# Around W100: an antibody on a rhamnose-pathway epimerase

W100 is the residue to look at first. It is a tryptophan on a strand of the target, with Y99 beside it, and a broad aromatic face like that offers a binder both surface to pack on and backbone to bond with. Around it lie greasy patches (L63, L88, L96), lysines (K7, K93, K156), an acid (D155), an arginine (R145) and the chain's tail, from F175 onward.

The target is a dTDP-4-dehydrorhamnose 3,5-epimerase family protein from Alteromonadaceae, of a family known for its part in making the sugar rhamnose. The binder is an antibody Fv, one heavy and one light variable domain. Structures and outcomes here were all computed, not measured: they are what a structure prediction model expects, and real binding may differ.

Target sequence: MNVQYLKIDGAALINLERHCDGRGYFRRNYCALWMKEHGFSALPLQISESFNTHQFTLRGMHLQSAPHEEVKLVSCIKGKLFDVIIDLRPLSKSYLQSYWVELSEFDDLCLYVPKGVAHGFMTLVDNTIIEYKIFEGTYSPEHARGISWNDPVLDKIPWPAAPQVISERDSSYPFLSLCE

Starting antibody, heavy then light: VH: QVQLLESGGKLVKPGGSLRLSCAASGFDFNQYRMIWIRQAPGKGLEWISYIGAYRGRKIYADSLMGRFTISRDNAKNSLYLQMNSLRTEDTAVYYCARRYDLGQQDDDDDDDDEHWGQGTLVTVSS VL: DIVMTQSPLSLPVTPGEPASISCRSSQSVDNELLINPLEWYLQKPGQSPQLLIYLLLRRASGVPDRFSGSGSGTDFTLKISRVEAEDAGVYYCMQSFSLSGTFGGGTKVEIK

The predicted pose of the binder on its target:
Amino acid sequence: MNVQYLKIDGAALINLERHCDGRGYFRRNYCALWMKEHGFSALPLQISESFNTHQFTLRGMHLQSAPHEEVKLVSCIKGKLFDVIIDLRPLSKSYLQSYWVELSEFDDLCLYVPKGVAHGFMTLVDNTIIEYKIFEGTYSPEHARGISWNDPVLDKIPWPAAPQVISERDSSYPFLSLCE
Amino acid sequence: QVQLLESGGKLVKPGGSLRLSCAASGFDFNQYRMIWIRQAPGKGLEWISYIGAYRGRKIYADSLMGRFTISRDNAKNSLYLQMNSLRTEDTAVYYCARRYDLGQQDDDDDDDDEHWGQGTLVTVSS
Amino acid sequence: DIVMTQSPLSLPVTPGEPASISCRSSQSVDNELLINPLEWYLQKPGQSPQLLIYLLLRRASGVPDRFSGSGSGTDFTLKISRVEAEDAGVYYCMQSFSLSGTFGGGTKVEIK
Repeated sequence: MNVQYLKIDGAALINLERHCDGRGYFRRNYCALWMKEHGFSALPLQISESFNTHQFTLRGMHLQSAPHEEVKLVSCIKGKLFDVIIDLRPLSKSYLQSYWVELSEFDDLCLYVPKGVAHGFMTLVDNTIIEYKIFEGTYSPEHARGISWNDPVLDKIPWPAAPQVISERDSSYPFLSLCE
Repeated sequence: QVQLLESGGKLVKPGGSLRLSCAASGFDFNQYRMIWIRQAPGKGLEWISYIGAYRGRKIYADSLMGRFTISRDNAKNSLYLQMNSLRTEDTAVYYCARRYDLGQQDDDDDDDDEHWGQGTLVTVSS
Repeated sequence: DIVMTQSPLSLPVTPGEPASISCRSSQSVDNELLINPLEWYLQKPGQSPQLLIYLLLRRASGVPDRFSGSGSGTDFTLKISRVEAEDAGVYYCMQSFSLSGTFGGGTKVEIK
């Protein structure tokens, strides 16, 4: 396993190591010791999956506010998705910076999302499954927050299509500006 | 080196139309948000319009009442402002600007600062 | 529509002395996710405007540390700790937390 630290402070792209032979491959998808040695959260509190029936399903942009911030490790276990994060920590040196990456079942990538960084994705093929490991925070609906996937602060993000499927909640998030 | 050069400012009569251009060079134009700002002679700055990177989300000042249209041609590295139904109050120097960068996937060696052009004068007079 | 009101309109300053420029907005932002995206610009005589401060507190590249922004609610301030001759010009605040931006009316800083 190795790590690429991102411009978004505390965010990282983790590269898993695939060992191939004539039978197929072995890949260690998670190692708590390695995570701890690299200064990441190492104890998952929840592991969840999201099944997405249709291509171009959008979920996000989601986070929870203090003191219930979540830390996430995001991976694609089936299909392919376009993953996006944005730093919404007002005092962060990387405030309002965004990052995107494609995740697929055939790559060796996981995305580490620190507290206060919003997350969303769009599926690129039908029947896509995304896995979340949540290390910190607990679900707190009164602390759930979101911004529109279409917010002007995300104008640099090359979303591959308009969303074909989006929930009413996710389509109804305000822009960061509340003066409308 | 980042350069923005406005052109197309001239004298027009009230009710007329004019298209301004902003030629960009020295940076990857399609990755940057762009704005138009104007300044009437002896007056302050007025924000006019915004266009987003890539897909080109467009936002306009309410005071324009739909008379202006911002656009970009990413293949030509050019920003445009189509101005219709011009009024004497539209007399100003018009600036284009590249907004400071809010979010990036690529490395940090690029110039992320806001840059303004030199402006082009539009005069609306009978 | 958000209105931005600057004061003073004119500010004569002796070189080496501090200066302070005020900007007030007609509305405040109460979204915990948004630091007030207030900006400060300087337009020197005969030049295009240049960005000094963005996101309320952050200096643009190459801007000296004698410039600082502050504020909360509807009240914002640009401070220059020791004014230099090159600081002469017209200063504008701009808000960008609405869908459209809005400039203040400007403050002319003159060096005595």

Residues are counted straight along each chain, not by an antibody numbering scheme. In the starting model, heavy R57 paired with target D155, heavy D101 with K156, and light E32 with R145, while light L33, L34 and I35 lined the greasy ground between them. Each mutant was built on the best design so far, which I'll call the parent sequence.

## The second heavy-chain loop

The first mutant carried heavy R55I, in CDR-H2. In the parent sequence, R55 had no steady contact with the target. The substitution appeared to impair predicted binding, by a plain margin, so the parent sequence stayed as it was. The model could not place I55 with confidence, and the contacts don't explain the loss. Isoleucine does remove a positive charge from a loop that faces target D155, which may have mattered.

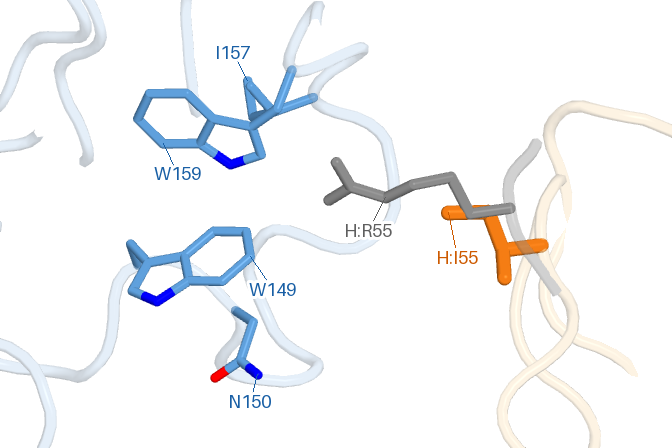
Heavy R55I, with the old side chain in gray, the new one in orange and target residues W149, N150, I157 and W159 in blue. These views use one predicted model apiece and draw its polar contacts as dashes; the text follows the consensus of the predictions, so the two can differ.

## The first light-chain loop

Next came light L33V, in CDR-L1. L33 packed on target L63 and L88, and its backbone bonded to Y95. In the presence of L33V, predicted binding appeared greatly diminished, and the parent sequence was kept. V33 had no reliable placement. Valine is smaller than leucine, so it probably filled the greasy patch less well.

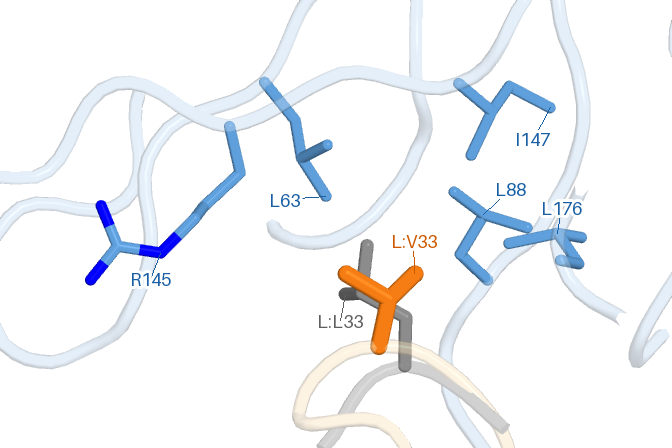
Light L33V beside target residues L63, L88, R145, I147 and L176.

The same position was then changed the other way in size, with light L33F, starting from the same leucine and the same contacts. In silico, L33F should raise affinity for the target, by a plain margin, and it became the new parent sequence. F33 still packed on L63 and L88, kept the backbone bond to Y95, and added packing on R145. The larger aromatic ring likely covered more of the patch.

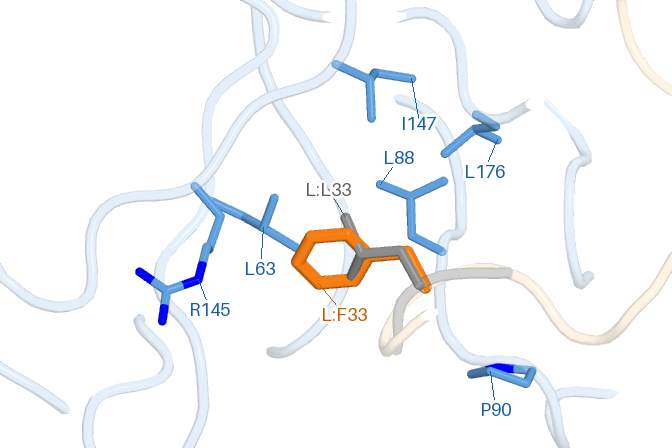
Light L33F beside target residues L63, L88, P90, R145, I147 and L176.

The following mutant had three light-chain substitutions: F33L, which restored the original leucine, plus F97A and S98R in CDR-L3. F33 had the contacts just described. F97 only grazed target S177, while S98 packed on P152 and bonded through its side chain to the backbone of S177. Once all three were made, the binder was predicted to grip the target far more loosely than the parent sequence did, and none was carried forward. No new side chain was placed with confidence. Giving up the phenylalanine probably cost something, but the shares of F97A and S98R can't be separated.

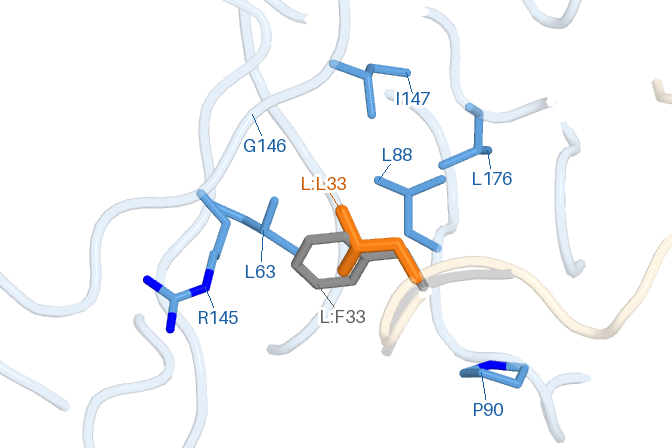
Light F33L beside target residues L63, L88, P90, R145, G146, I147 and L176.

Then one substitution was made on each chain: heavy R57T and light L34N. R57 was a busy residue, bonding to N150 through both its side chain and its backbone, packing on N150 and P152, and forming a salt bridge with D155. L34 packed on target L176. With the pair introduced, the predicted verdict for binding was severe impairment, and the parent sequence stood. Neither new residue had a dependable position. Threonine carries no charge to pair with D155, and asparagine is a polar swap for a greasy leucine; either could have done the damage.

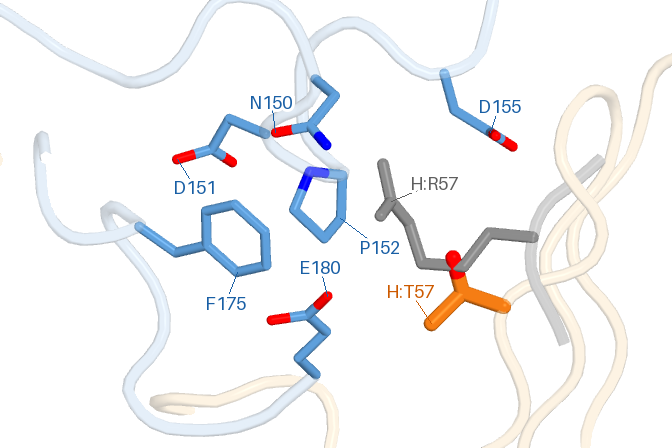
Heavy R57T beside target residues N150, D151, P152, D155, F175 and E180.

## The third heavy-chain loop, facing Y99 and W100

Now to CDR-H3, with heavy Q104S and Q105N together. Q104 packed on target Y99 and W100 and bonded to W100 through both side chain and backbone. Its neighbor Q105 merely brushed Y99. The pair appeared to improve predicted binding, by a plain margin, and became the new parent sequence. The roles had moved along by one: N105 now packed on Y99 and W100 and bonded to the W100 backbone, while S104 made only slight contact with K7, S98 and K156. Heavy G103 also gained a backbone-to-backbone bond with S98. The shorter side chains may have let the loop settle closer, though the two substitutions were never tested apart.

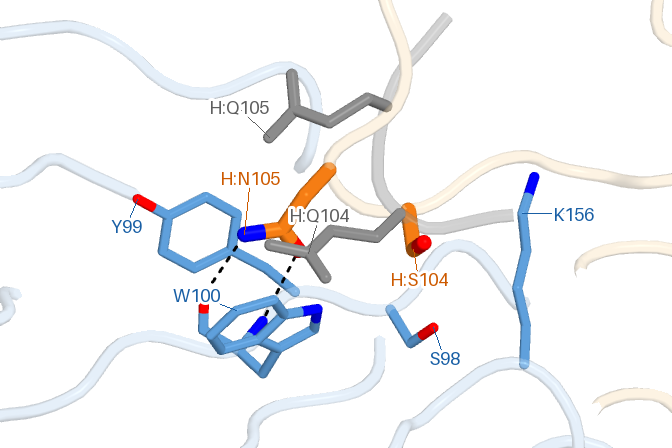
Heavy Q104S and Q105N beside target residues S98, Y99, W100 and K156.

The next mutant joined heavy N105L and D108Q with light E32V. N105 had its new place against Y99 and W100, D108 had no steady contact, and E32 held a salt bridge with target R145. In the presence of these three, predicted binding appeared sharply diminished, and the parent sequence was retained. None of the new residues was placed with confidence. Valine cannot pair with R145 by charge, and leucine's side chain cannot hydrogen-bond to W100, so both are suspects, but the mutant doesn't tell them apart.

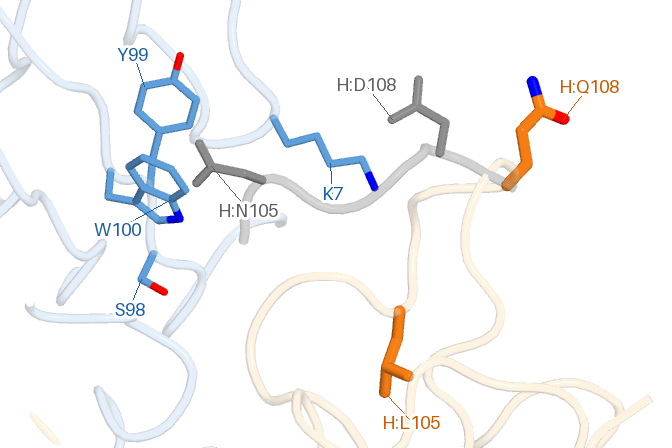
Heavy N105L and D108Q, with the mutant laid onto the earlier design's pose, beside target residues K7, S98, Y99 and W100.

## Back to the second heavy-chain loop, near D155

Heavy G52R came next. G52 did no more than touch target D155. In silico, G52R should lower affinity for the target, and by a large margin, so the glycine remained. This one is instructive, because R52 did gain contacts: it packed on P152 and D155 and formed a salt bridge with D155. Meanwhile heavy R57 lost its bonds to N150 and its packing there. The bulky arginine probably crowded its neighbor, and one new salt bridge did not make up for that.

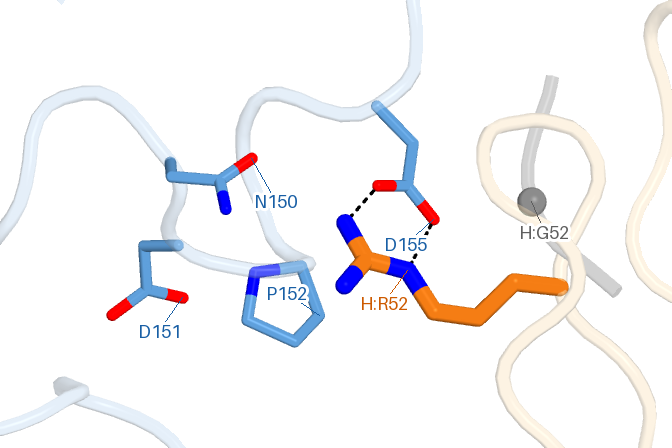
Heavy G52R beside target residues N150, D151, P152 and D155.

In the same loop, heavy Y54P replaced a tyrosine that packed on target K156. Once Y54P was made, the binder was predicted to grip the target about as tightly as the parent sequence did, which therefore stayed in place. P54 still packed on K156, though heavy Y50 lost its hydrogen bond to D155. The retained packing may be why so little changed.

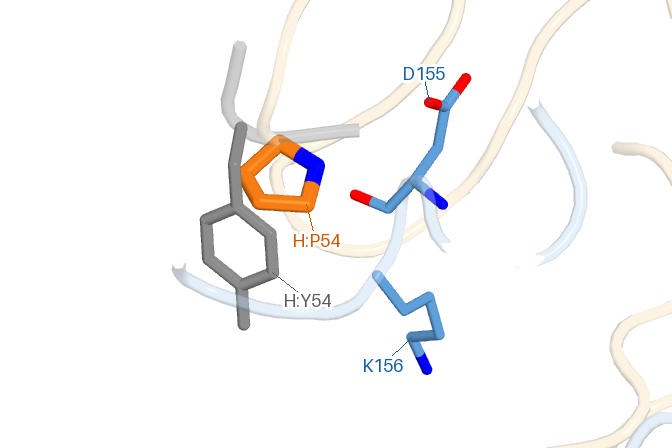
Heavy Y54P beside target residues D155 and K156.

## The third heavy-chain loop again

Heavy D108L tested a position without steady target contact. With it introduced, the predicted verdict for binding was no change, and the parent sequence was kept. L108 had no steady contact either. Heavy R57 lost its packing on N150, seemingly at little cost.

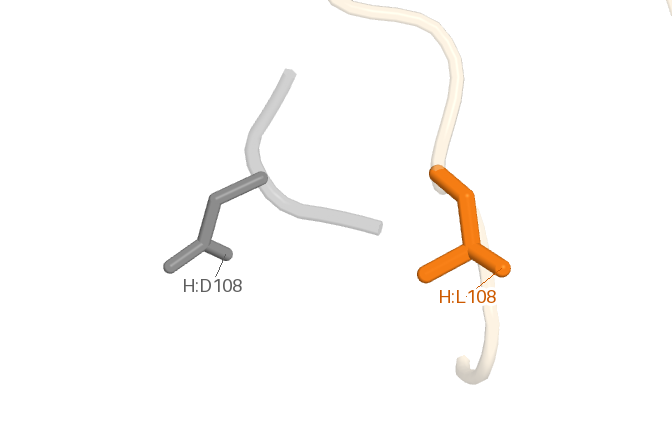
Heavy D108L, with the old binder laid onto the new pose and no target residue close enough to be drawn.

Another triple mutant followed: heavy S104N with light S98G and L99R. S104 made its light contacts with K7, S98 and K156, light S98 grazed target S177, and light L99 packed on P152. Together the substitutions appeared to impair predicted binding badly, and the parent sequence held. The whole pose shifted. R99 packed on L178 instead, and heavy R33 paired with E180, but heavy R55 lost a salt bridge with D155, heavy R57 its bond to N150, and heavy G103 its bond to S98. Putting a charged arginine where a greasy leucine had met a proline is a plausible cause, but not an isolated one.

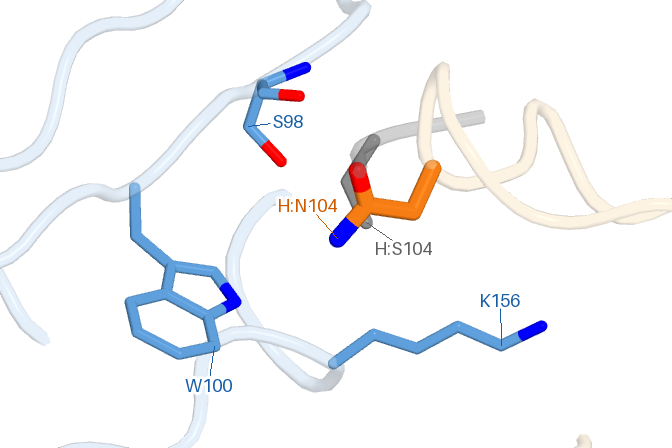
Heavy S104N beside target residues S98, W100 and K156.

Heavy N105M then changed the W100-facing residue alone. N105 packed on Y99 and W100 and bonded to the W100 backbone. In the presence of N105M, predicted binding appeared diminished, by a plain margin, so the asparagine stayed. M105 packed on K93 instead, and the G103 bond to S98 disappeared, as did the salt bridge between heavy R55 and D155. Methionine's side chain can't replace asparagine's hydrogen bond, which fits the loss.

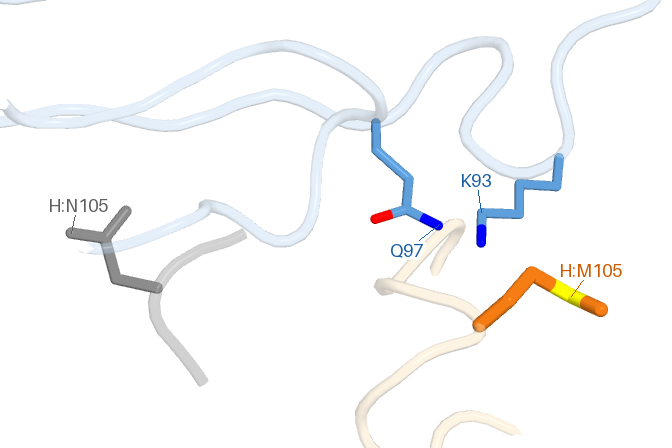
Heavy N105M, with the old binder laid onto the new pose, beside target residues K93 and Q97.

The next mutant reached across both chains with heavy L102F, light I35V and light L99F. Heavy L102 packed on target L96, with a backbone bond to Q97. Light I35 packed on Y95 and bonded to it through its backbone, and light L99 packed on P152. In silico, the trio should raise affinity for the target, by a plain margin, and it became the new parent sequence. F102 stayed on L96 without the bond to Q97, V35 moved its packing to P90 and kept its backbone bond, and F99 remained on P152. Heavy R33 took over from R55 in the salt bridge with D155. The two larger aromatic rings may have covered more greasy surface, but no single substitution can claim the gain.

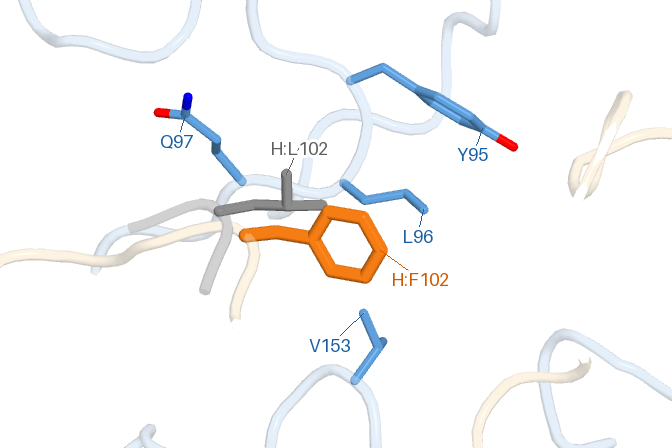
Heavy L102F beside target residues Y95, L96, Q97 and V153.

## The light chain against the target's tail

Light N31D and E32I, both in CDR-L1, came as a pair. N31 bonded through its side chain to the backbone of target L176 and C179 and packed on C179; E32 held its salt bridge with R145. Once both were made, the binder was predicted to grip the target more loosely than the parent sequence did, by a plain margin, and neither was carried forward. D31 only skimmed L176, and I32 just reached S65 and P90. Isoleucine has no charge to offer R145, which probably contributed.

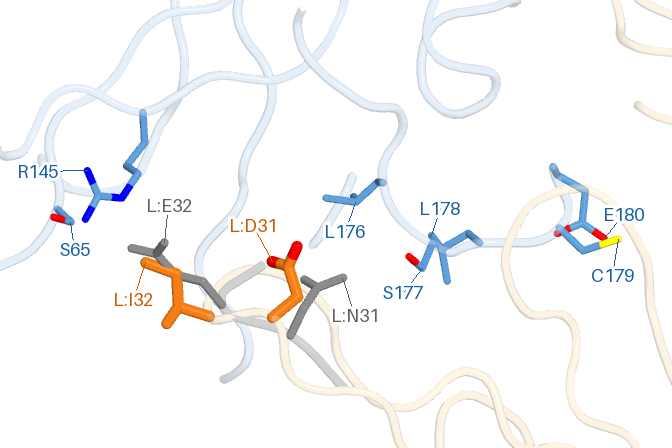
Light N31D and E32I beside target residues S65, R145, L176, S177, L178, C179 and E180.

N31D returned in company with heavy D28T and light G101R. N31 had the same contacts as before, while D28 and G101 had none that were steady. With all three introduced, the predicted verdict for binding was severe impairment, and the parent sequence remained. D31 brushed L176 and L178, and R101 grazed S177. Light F99 gained packing on S177 and C179, but heavy R33 lost its salt bridge with D155. The lost bonds at position 31 are a likely factor, with the other two substitutions unresolved.

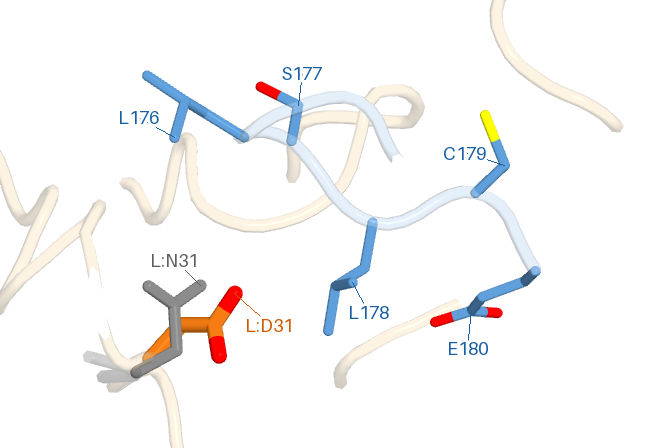
Light N31D beside target residues L176, S177, L178, C179 and E180.

The last mutant paired N31D with light V29L. V29 had no steady contact, and N31 was again bonded to the tail. The pair appeared to impair predicted binding severely, and the parent sequence was left unchanged. L29 still touched nothing steadily, and D31 only grazed L176 and S177. Again, the lost bonds from N31 are the likeliest visible reason, though V29L can't be cleared.

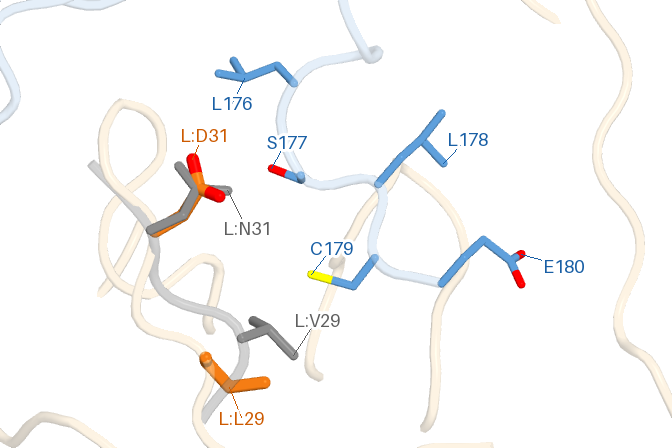
Light N31D and V29L beside target residues L176, S177, L178, C179 and E180.

## What this target wants from a binder

The overall best was therefore the mutant with heavy L102F and light I35V and L99F, built on light L33F and heavy Q104S and Q105N. It was predicted to bind far better than the starting design, with moderate confidence in its interface.

Final antibody, heavy then light: VH: QVQLLESGGKLVKPGGSLRLSCAASGFDFNQYRMIWIRQAPGKGLEWISYIGAYRGRKIYADSLMGRFTISRDNAKNSLYLQMNSLRTEDTAVYYCARRYDFGSNDDDDDDDDEHWGQGTLVTVSS VL: DIVMTQSPLSLPVTPGEPASISCRSSQSVDNEFLVNPLEWYLQKPGQSPQLLIYLLLRRASGVPDRFSGSGSGTDFTLKISRVEAEDAGVYYCMQSFSFSGTFGGGTKVEIK

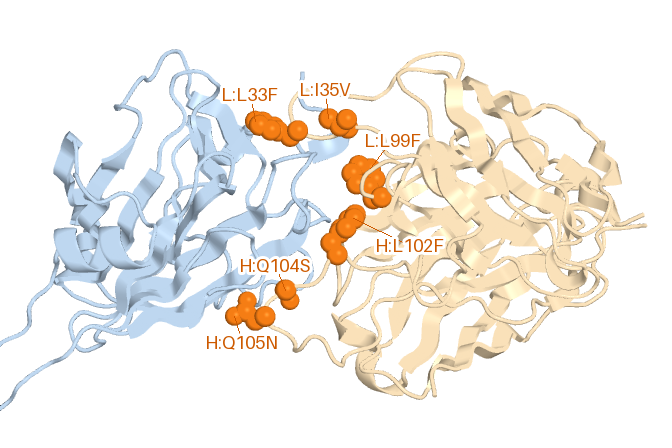
The whole final complex, with the target in pale blue, the binder in pale orange and the side chains that differ from the start as orange spheres.

At light 33, the predictions favor a large aromatic on L63 and L88: phenylalanine did better than leucine, and valine far worse. At heavy 105, they favor asparagine against Y99 and W100; methionine alone did worse, and leucine failed in company.

Near D155, they favor keeping heavy G52 small and R55 charged. Heavy R57 also looks worth keeping, though it was tested only alongside another change. Greasy side chains suit heavy 102, light 35 and light 99, but that rests on a joint result.

On the light chain, N31 and E32 seem best left alone: every mutant that changed them lost, always with other substitutions present. Heavy 54 and 108 look more forgiving, since proline and leucine there, each tested alone, changed little. What to avoid, on these predictions, is a new charge bought at the expense of neighboring contacts, as G52R showed.